Interviewer: The target is a phosphoesterase from a Chloroflexota bacterium: MRIGLLTDTHLPNMIRDLDELGPEPTEFFSSVDLILHGGDLIYTRVLDWCEQFAPVLCATGNNDPYEDHRSKEVQTLEVEGWRIGMVHELGEHRPMEKVRAKFPTPMDIMIGGHTHQETLYEREGVVIMNTGSLTFPRHKELRLGGVGLLELTPGSLRAEVMPLGETTGRPNPCEALSLNITREG

The starting design is an 89-residue minibinder: MSERRRPLPQQRYEIRVPGERGFVATVVIVIEPRLGATEVPVFFILKDADGNQVPVLASTFPASLSEEELRRLVREEAEEYARRYERRQ

In silico complex, binder last:
């Protein structure tokens, strides 16, 4: 299963829709089975945009004023036997017991947003992931940023954070990150 | 022309899952999968009679299934997930 990830879109702003950043977001999300949004939408139309490609779930961000049936503060999923937790403010720099306490059960993958800083690593048996902002990478300025990919089978996890291209001839500030895990059935 | 956004056509329906917990599964199915897709993604959002929600199950099913076959397999998956979750408790 292929899961597309985005976060901290903060729309509308000077633009209203992700298509205004170019074709790259549409091209990427046309290839996924499921979309997870890490929060700070701002308008729920961002989730409608996501649903053009796949079903979407969102972790409610600190700047998300609107209720939506696709959003809740903490999202937990089981996908191909992998346990995924998503919360807007993960606090991954804190002691691991506090990070784990964000979720009601043990997780294999923890997804956050909020920081606009791409992150991908393994900590104490858990994949920690933040895809950075697709629209405001690194809290800088409105331009094409990054997305994430989770490719899951019962025995494998492939995770990537990917800059989607350039905006207005300027380099994408997002770092490309990758992680692969295999496990025996 | 209006620039209104359209979600993919989706079916959303409920299944009552037999058992002591009284689970109700909300199922979300994309009915027009992306071009060339061989699988259909399905969300299972289960809540018990008290409104407690389990982790969302995401699965795929063959895009070649008839609607009748798909609905049967989706029900079986929801029932199996509910039983598995009860055993973990």
């Amino acid at each position: 299963m292929r899961i597309g990830l985005l976060t901290d879109t903060h729309l509308p702003n000077m633009i209203r829709d992700l298509d205004e950043l170019g074709p790259e977001p549409t091209e990427f999300f046309s290839s996924v089975d499921l979309i997870l949004h890490g929060g700070d939408l701002i308008y729920t139309r961002v989730l409608d945009w996501c649903e053009q490609f796949a079903p979407v779930l969102c972790a409610t961000g600190n700047n998300d004023p609107y209720e939506d049936h696709r959003s809740k503060e903490v999202q937990t999923l089981e996908v191909e036997g992998w346990r995924i937790g998503m919360v807007h403010e993960l606090g991954e720099h804190r002691p691991m017991e506090k990070v784990r306490a964000k979720f009601p059960t043990p997780m294999d993958i923890m997804i956050g947003g909020h920081t606009h800083q791409e992150t991908l690593y393994e900590r104490e048996g858990v994949v920690i992931m933040n895809t950075g902002s697709l629209t405001f990478p690194r809290h800088k300025e409105l331009r094409l940023g990054g997305v994430g990919l989770l490719e899951l089978t019962p025995g494998s996890l492939r995770a990537e954070v990917m800059p989607l291209g350039e905006t207005t001839g300027r380099p994408n500030p997002c770092e490309a990150l990758s992680l692969n895990i295999t496990r025996e059935g | 022309m209006s620039e209104r956004r359209r979600p993919l056509p989706q079916q959303r329906y409920e299944i009552r899952v037999p058992g002591e917990r009284g689970f109700v599964a909300t199922v979300v199915i994309v009915i027009e999968p992306r071009l060339g897709a061989t699988e259909v993604p399905v969300f299972f959002i289960l809540k018990d009679a008290d409104g407690n929600q389990v982790p969302v199950l995401a699965s795929t099913f063959p895009a070649s299934l008839s609607e009748e076959e798909l609905r049967r397999l989706v029900r079986e998956e929801a029932e199996e997930y509910a039983r598995r979750y009860e055993r973990r408790q």

Where do they meet?

Designer: The binder's fourth strand pairs with the target strand carrying Thr76 and Glu78. Nearby, the target offers a nonpolar patch of Met1, Leu34, Pro55 and Leu57, bordered by acidic Asp33. Every structure and every shift in binding described here is predicted, not measured.

Interviewer: What does changing binder arginine 34 to methionine do?

Designer: It brings a predicted loss. Arg34, in a loop, rests against target Ser31, hydrogen-bonds to the Val32 backbone and forms a salt bridge with Asp33. Neutral methionine can replace neither polar contact and only grazes Ser31.

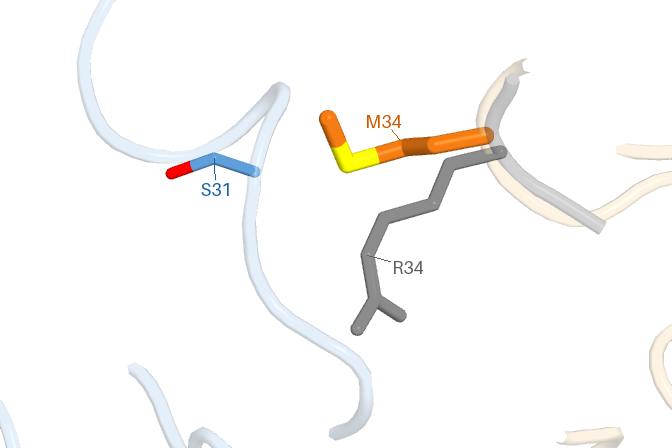
Arginine 34 to methionine near target Ser31, with the old side chain gray, the new one orange and the target's residues blue. Only one of the repeated predictions is pictured each time, with dashes for its possible hydrogen bonds; the text follows the consensus of the predictions, so the two can differ.

Interviewer: What about arginine 5 to glutamate with phenylalanine 43 to arginine?

Designer: The calculation strongly disfavors the pair. Binder Arg5 originally forms a salt bridge with target Asp19, while Phe43, on the third strand, covers target Leu34, Pro55 and Leu57. The variant cannot be placed reliably, so charge repulsion and a buried charge are only possible explanations.

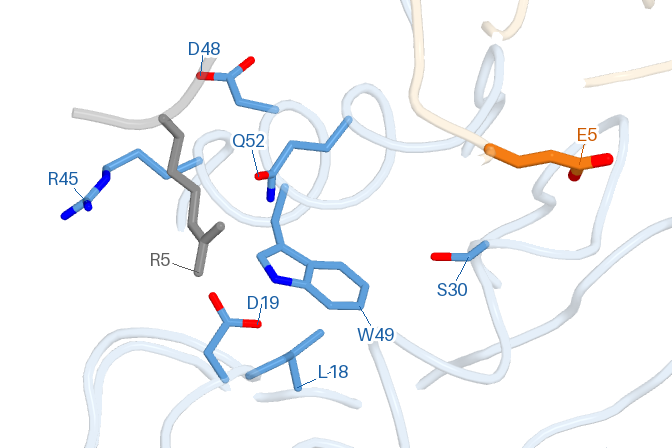
Arginine 5 to glutamate, overlaid on the earlier pose near target Asp19, Asp48 and Trp49.

Interviewer: And glutamine 53 to arginine with alanine 58 to valine?

Designer: That variant is far less likely to bind, by the model. Binder Gln53 starts out just brushing target Lys72, whereas Ala58 touches target Met1 and pairs its backbone with Glu78. Branched valine might crowd the paired strands, but the new arrangement is uncertain and either change could be responsible.

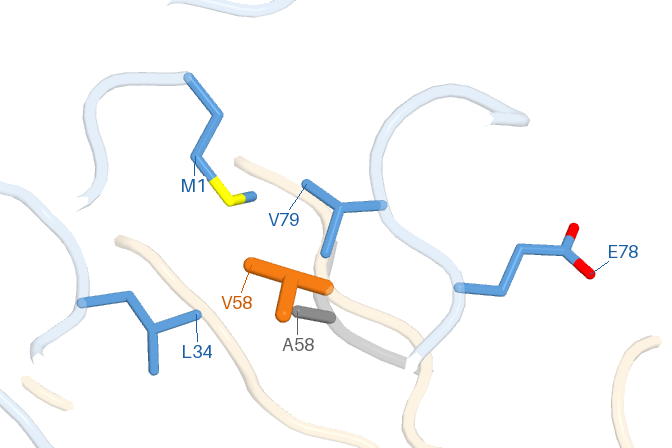
Alanine 58 to valine, overlaid on the earlier pose near target Met1, Leu34, Glu78 and Val79.

Interviewer: Suppose arginine 34 to lysine accompanies phenylalanine 43 to arginine?

Designer: It comes out far behind in the prediction, with no dependable pose. Lysine keeps the charge that pairs with target Asp33, though with shorter reach. Arg43 again brings charge to a nonpolar patch, a plausible cause that this trial does not isolate.

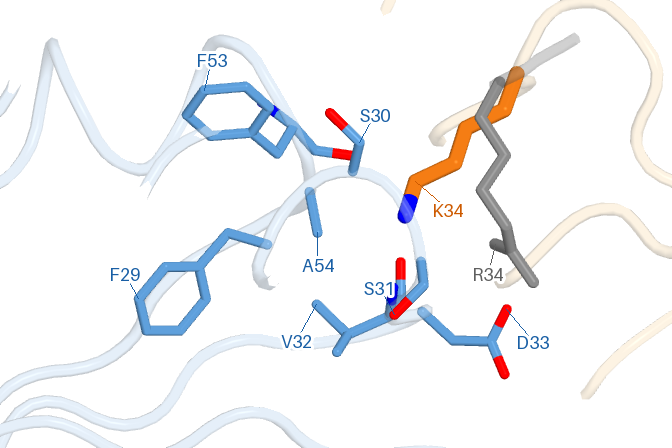
Arginine 34 to lysine, overlaid on the earlier pose near target Ser31, Val32 and Asp33.

Interviewer: How does glutamate 32 to phenylalanine fare?

Designer: It gives a large predicted gain over the start and is carried forward. Binder Glu32, in a loop, has no lasting contact, but the new ring lies against target Pro55. Aromatic faces suit proline rings, which may explain the gain. The binder also shifts, bringing its Pro41 onto that proline and its Val30 off it.

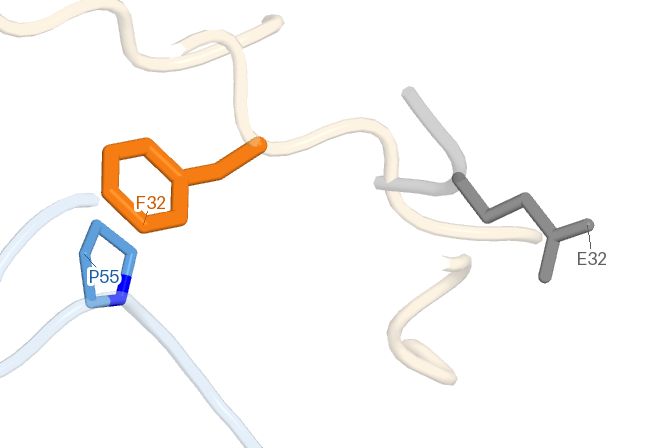
Glutamate 32 to phenylalanine beside target Pro55, with the old binder overlaid on the new pose.

Interviewer: From there, what about leucine 57 to aspartate with serine 59 to glutamate?

Designer: Together they are predicted to destabilize the complex greatly. On the binder's fourth strand, Leu57 leans on target Glu78 and Ser59 skims Met1. Two added acids might repel Glu78, although the variant has no trustworthy placement to support that.

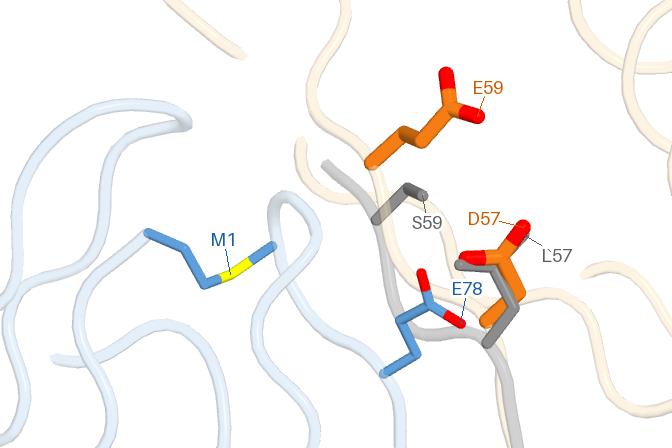
Leucine 57 to aspartate and serine 59 to glutamate, near target Met1 and Glu78.

Interviewer: And the binder's own proline 55 to methionine?

Designer: A large predicted loss follows. The proline fits against target Thr76 and Leu77, while methionine hardly reaches Thr76. The binder moves, and its Arg5 loses contact with target Ser31 and Val32. A long, flexible, nonpolar chain apparently fits this spot poorly.

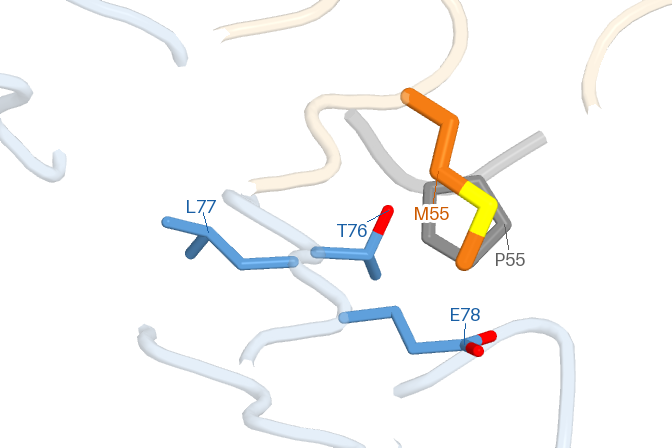
Proline 55 to methionine beside target Thr76, Leu77 and Glu78.

Interviewer: What happens with arginine 88 to aspartate, in the binder's helix?

Designer: The prediction is about level, so arginine stays. In the best design so far, Arg88 sits near target Arg83, another positive charge. Aspartate removes that possible repulsion but finds no steady partner.

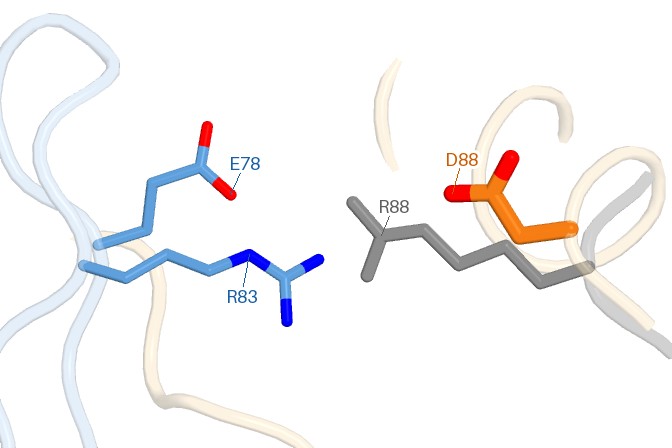
Arginine 88 to aspartate near target Glu78 and Arg83.

Interviewer: How about phenylalanine 43 to leucine?

Designer: The calculation favors it, and it is kept. Leucine stays on target Pro55 but gives up Leu34 and Leu57. Meanwhile, binder Leu8 settles against target Gln52, Phe53 and Ala54. A smaller nonpolar side chain may let that loop fit differently, since the contacts at 43 alone do not explain the gain.

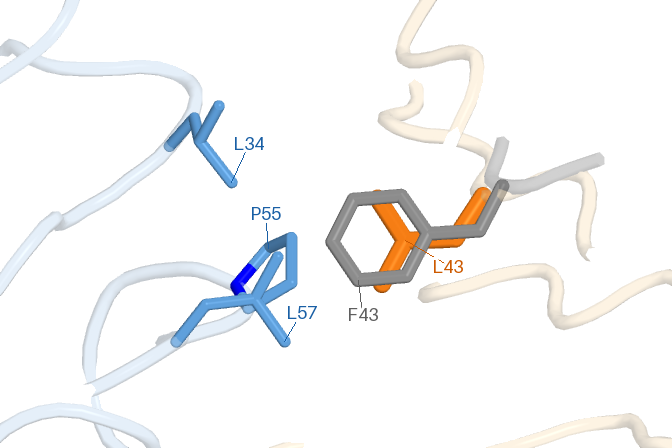
Phenylalanine 43 to leucine beside target Leu34, Pro55 and Leu57.

Interviewer: What does binder valine 56 to asparagine do?

Designer: It falls behind the best design so far in the prediction. Both residues pair their backbones with target Thr76 and Glu78. Asparagine gives up valine's contact with target Leu57, touches Leu77, and hydrogen-bonds to Gln75 and the Thr76 backbone. Those bonds may not repay the cost of stripping water from an amide, and binder Leu8 loses its packing too.

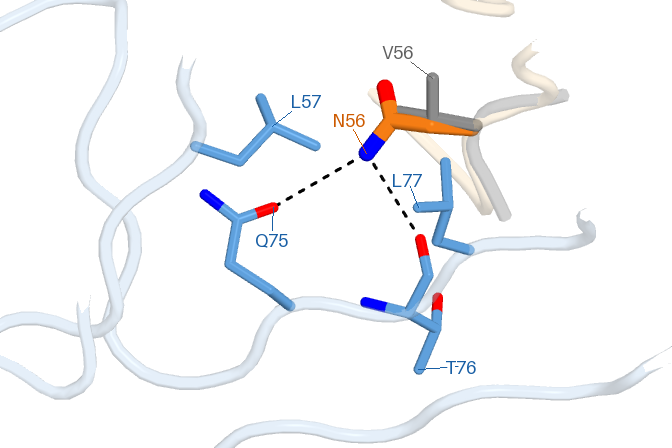
Valine 56 to asparagine among target Leu57, Gln75, Thr76 and Leu77.

Interviewer: And leucine 8 to isoleucine with alanine 58 to threonine?

Designer: By the model, this variant is less likely to bind. Binder Ile8 keeps target Glu51, Gln52 and Phe53 but loses Ala54. Thr58 retains alanine's contacts and adds target Leu34, while binder Arg88 loses a salt bridge to Glu78. Branching near the backbone could be awkward at either position.

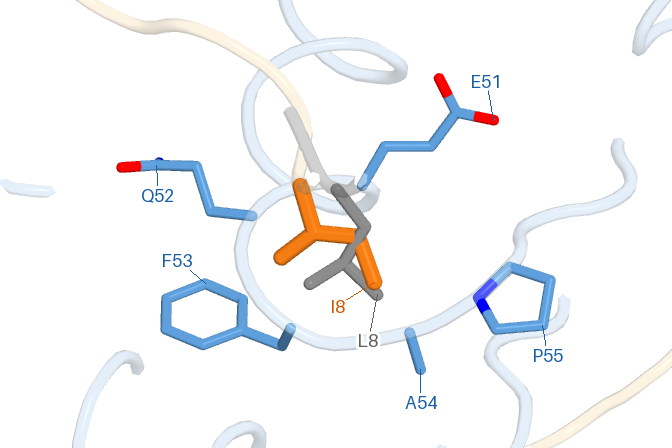
Leucine 8 to isoleucine beside target Gln52, Phe53 and Ala54.

Interviewer: What about glutamine 53 to valine?

Designer: The calculation finds little difference, so it is not kept. Binder Gln53 only skims target Val74 and Thr76, whereas valine meets target Pro104. Other contacts form as binder Leu8 loses its packing, so the effects may cancel.

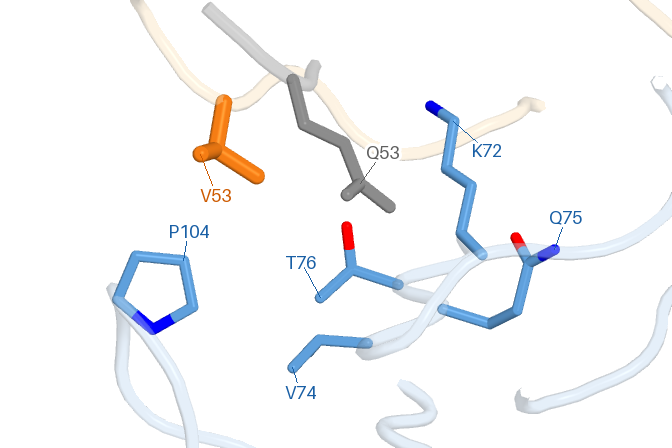
Glutamine 53 to valine near target Val74, Thr76 and Pro104.

Interviewer: How do proline 55 to aspartate and threonine 60 to leucine fare together?

Designer: They come out ahead in the prediction, and both are carried forward. Binder Asp55 replaces proline's packing with a hydrogen bond to target Thr76 and a salt bridge to Arg83. Leu60 touches target Met1 and Asp33 as threonine does, with more nonpolar surface. Binder Gln53 and Val54 also gain hydrogen bonds, though Leu8 loses its packing. The polar network plausibly helps, but neither change can take sole credit.

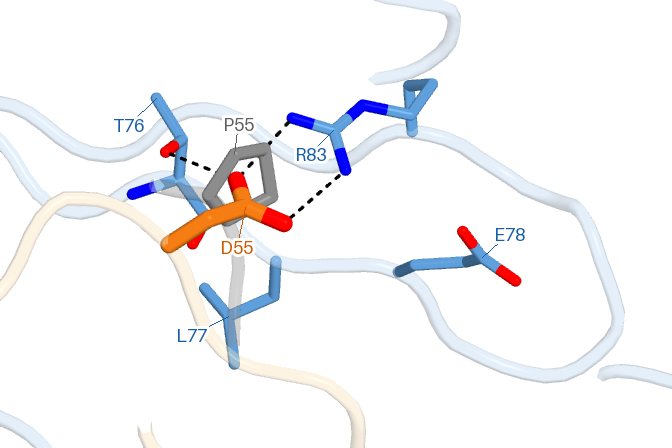
Proline 55 to aspartate near target Thr76, Leu77, Glu78 and Arg83.

Interviewer: And proline 7 to tyrosine?

Designer: Predicted binding is essentially unchanged, and proline stays. Binder Pro7 rests on target Gln52, while tyrosine makes no consistent contact, suggesting this loop contact contributes little.

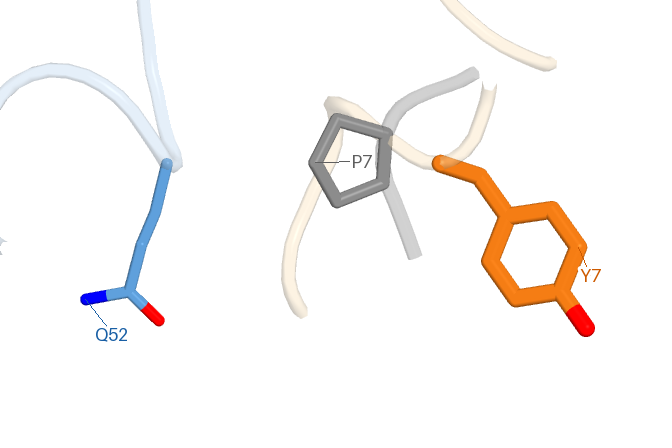
Proline 7 to tyrosine near target Gln52.

Interviewer: What does leucine 43 to arginine do alone?

Designer: It is predicted to destabilize the complex, so leucine stays. Arginine leaves target Pro55, lies against target Leu57 and hydrogen-bonds to the target's Val56 backbone. That bond probably cannot offset placing a charge on a nonpolar surface, consistent with both earlier Arg43 variants.

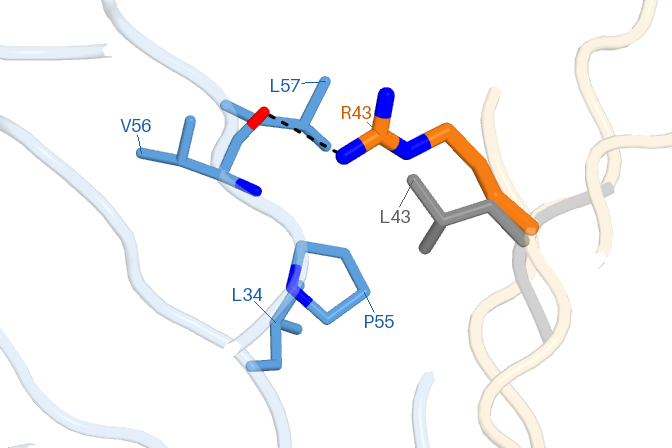
Leucine 43 to arginine among target Leu34, Pro55, Val56 and Leu57.

Interviewer: Which design ranks highest overall?

Designer: The one combining glutamate 32 to phenylalanine, phenylalanine 43 to leucine, proline 55 to aspartate and threonine 60 to leucine. It is far ahead of the start in the prediction, with a confidently modelled interface.

Its sequence is: MSERRRPLPQQRYEIRVPGERGFVATVVIVIFPRLGATEVPVLFILKDADGNQVDVLASLFPASLSEEELRRLVREEAEEYARRYERRQ

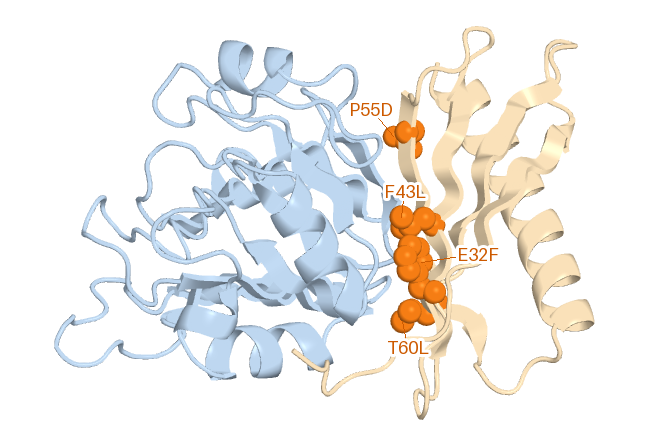
The final complex, with the target pale blue, the binder pale orange and side chains that differ from the start as orange spheres.

Interviewer: So what does this target want from a binder?

Designer: The predictions favor nonpolar cover for target Pro55, from an aromatic ring at binder position 32 and leucine at 43, alongside Pro41. They also favor a strand paired with target Thr76 and Glu78, carrying nonpolar Val56 and, on evidence from combined changes only, Leu57 and small Ala58.

Around that core, they favor binder Arg34 by the target's Val32 backbone, and Asp55 facing target Arg83 together with Leu60 over target Met1. Binder Arg84 and Arg88 form salt bridges with target Glu78, though position 88, like 7 and 53, tolerates a substitution.

The predictions disfavor arginine at binder position 43, methionine at 34 or 55, and asparagine at 56. Acids at 57 and 59 together also fall behind, as do both variants with a branched residue at 58. On the nonpolar patch, an extra hydrogen bond appears to be a poor trade for a well-fitting hydrophobic side chain.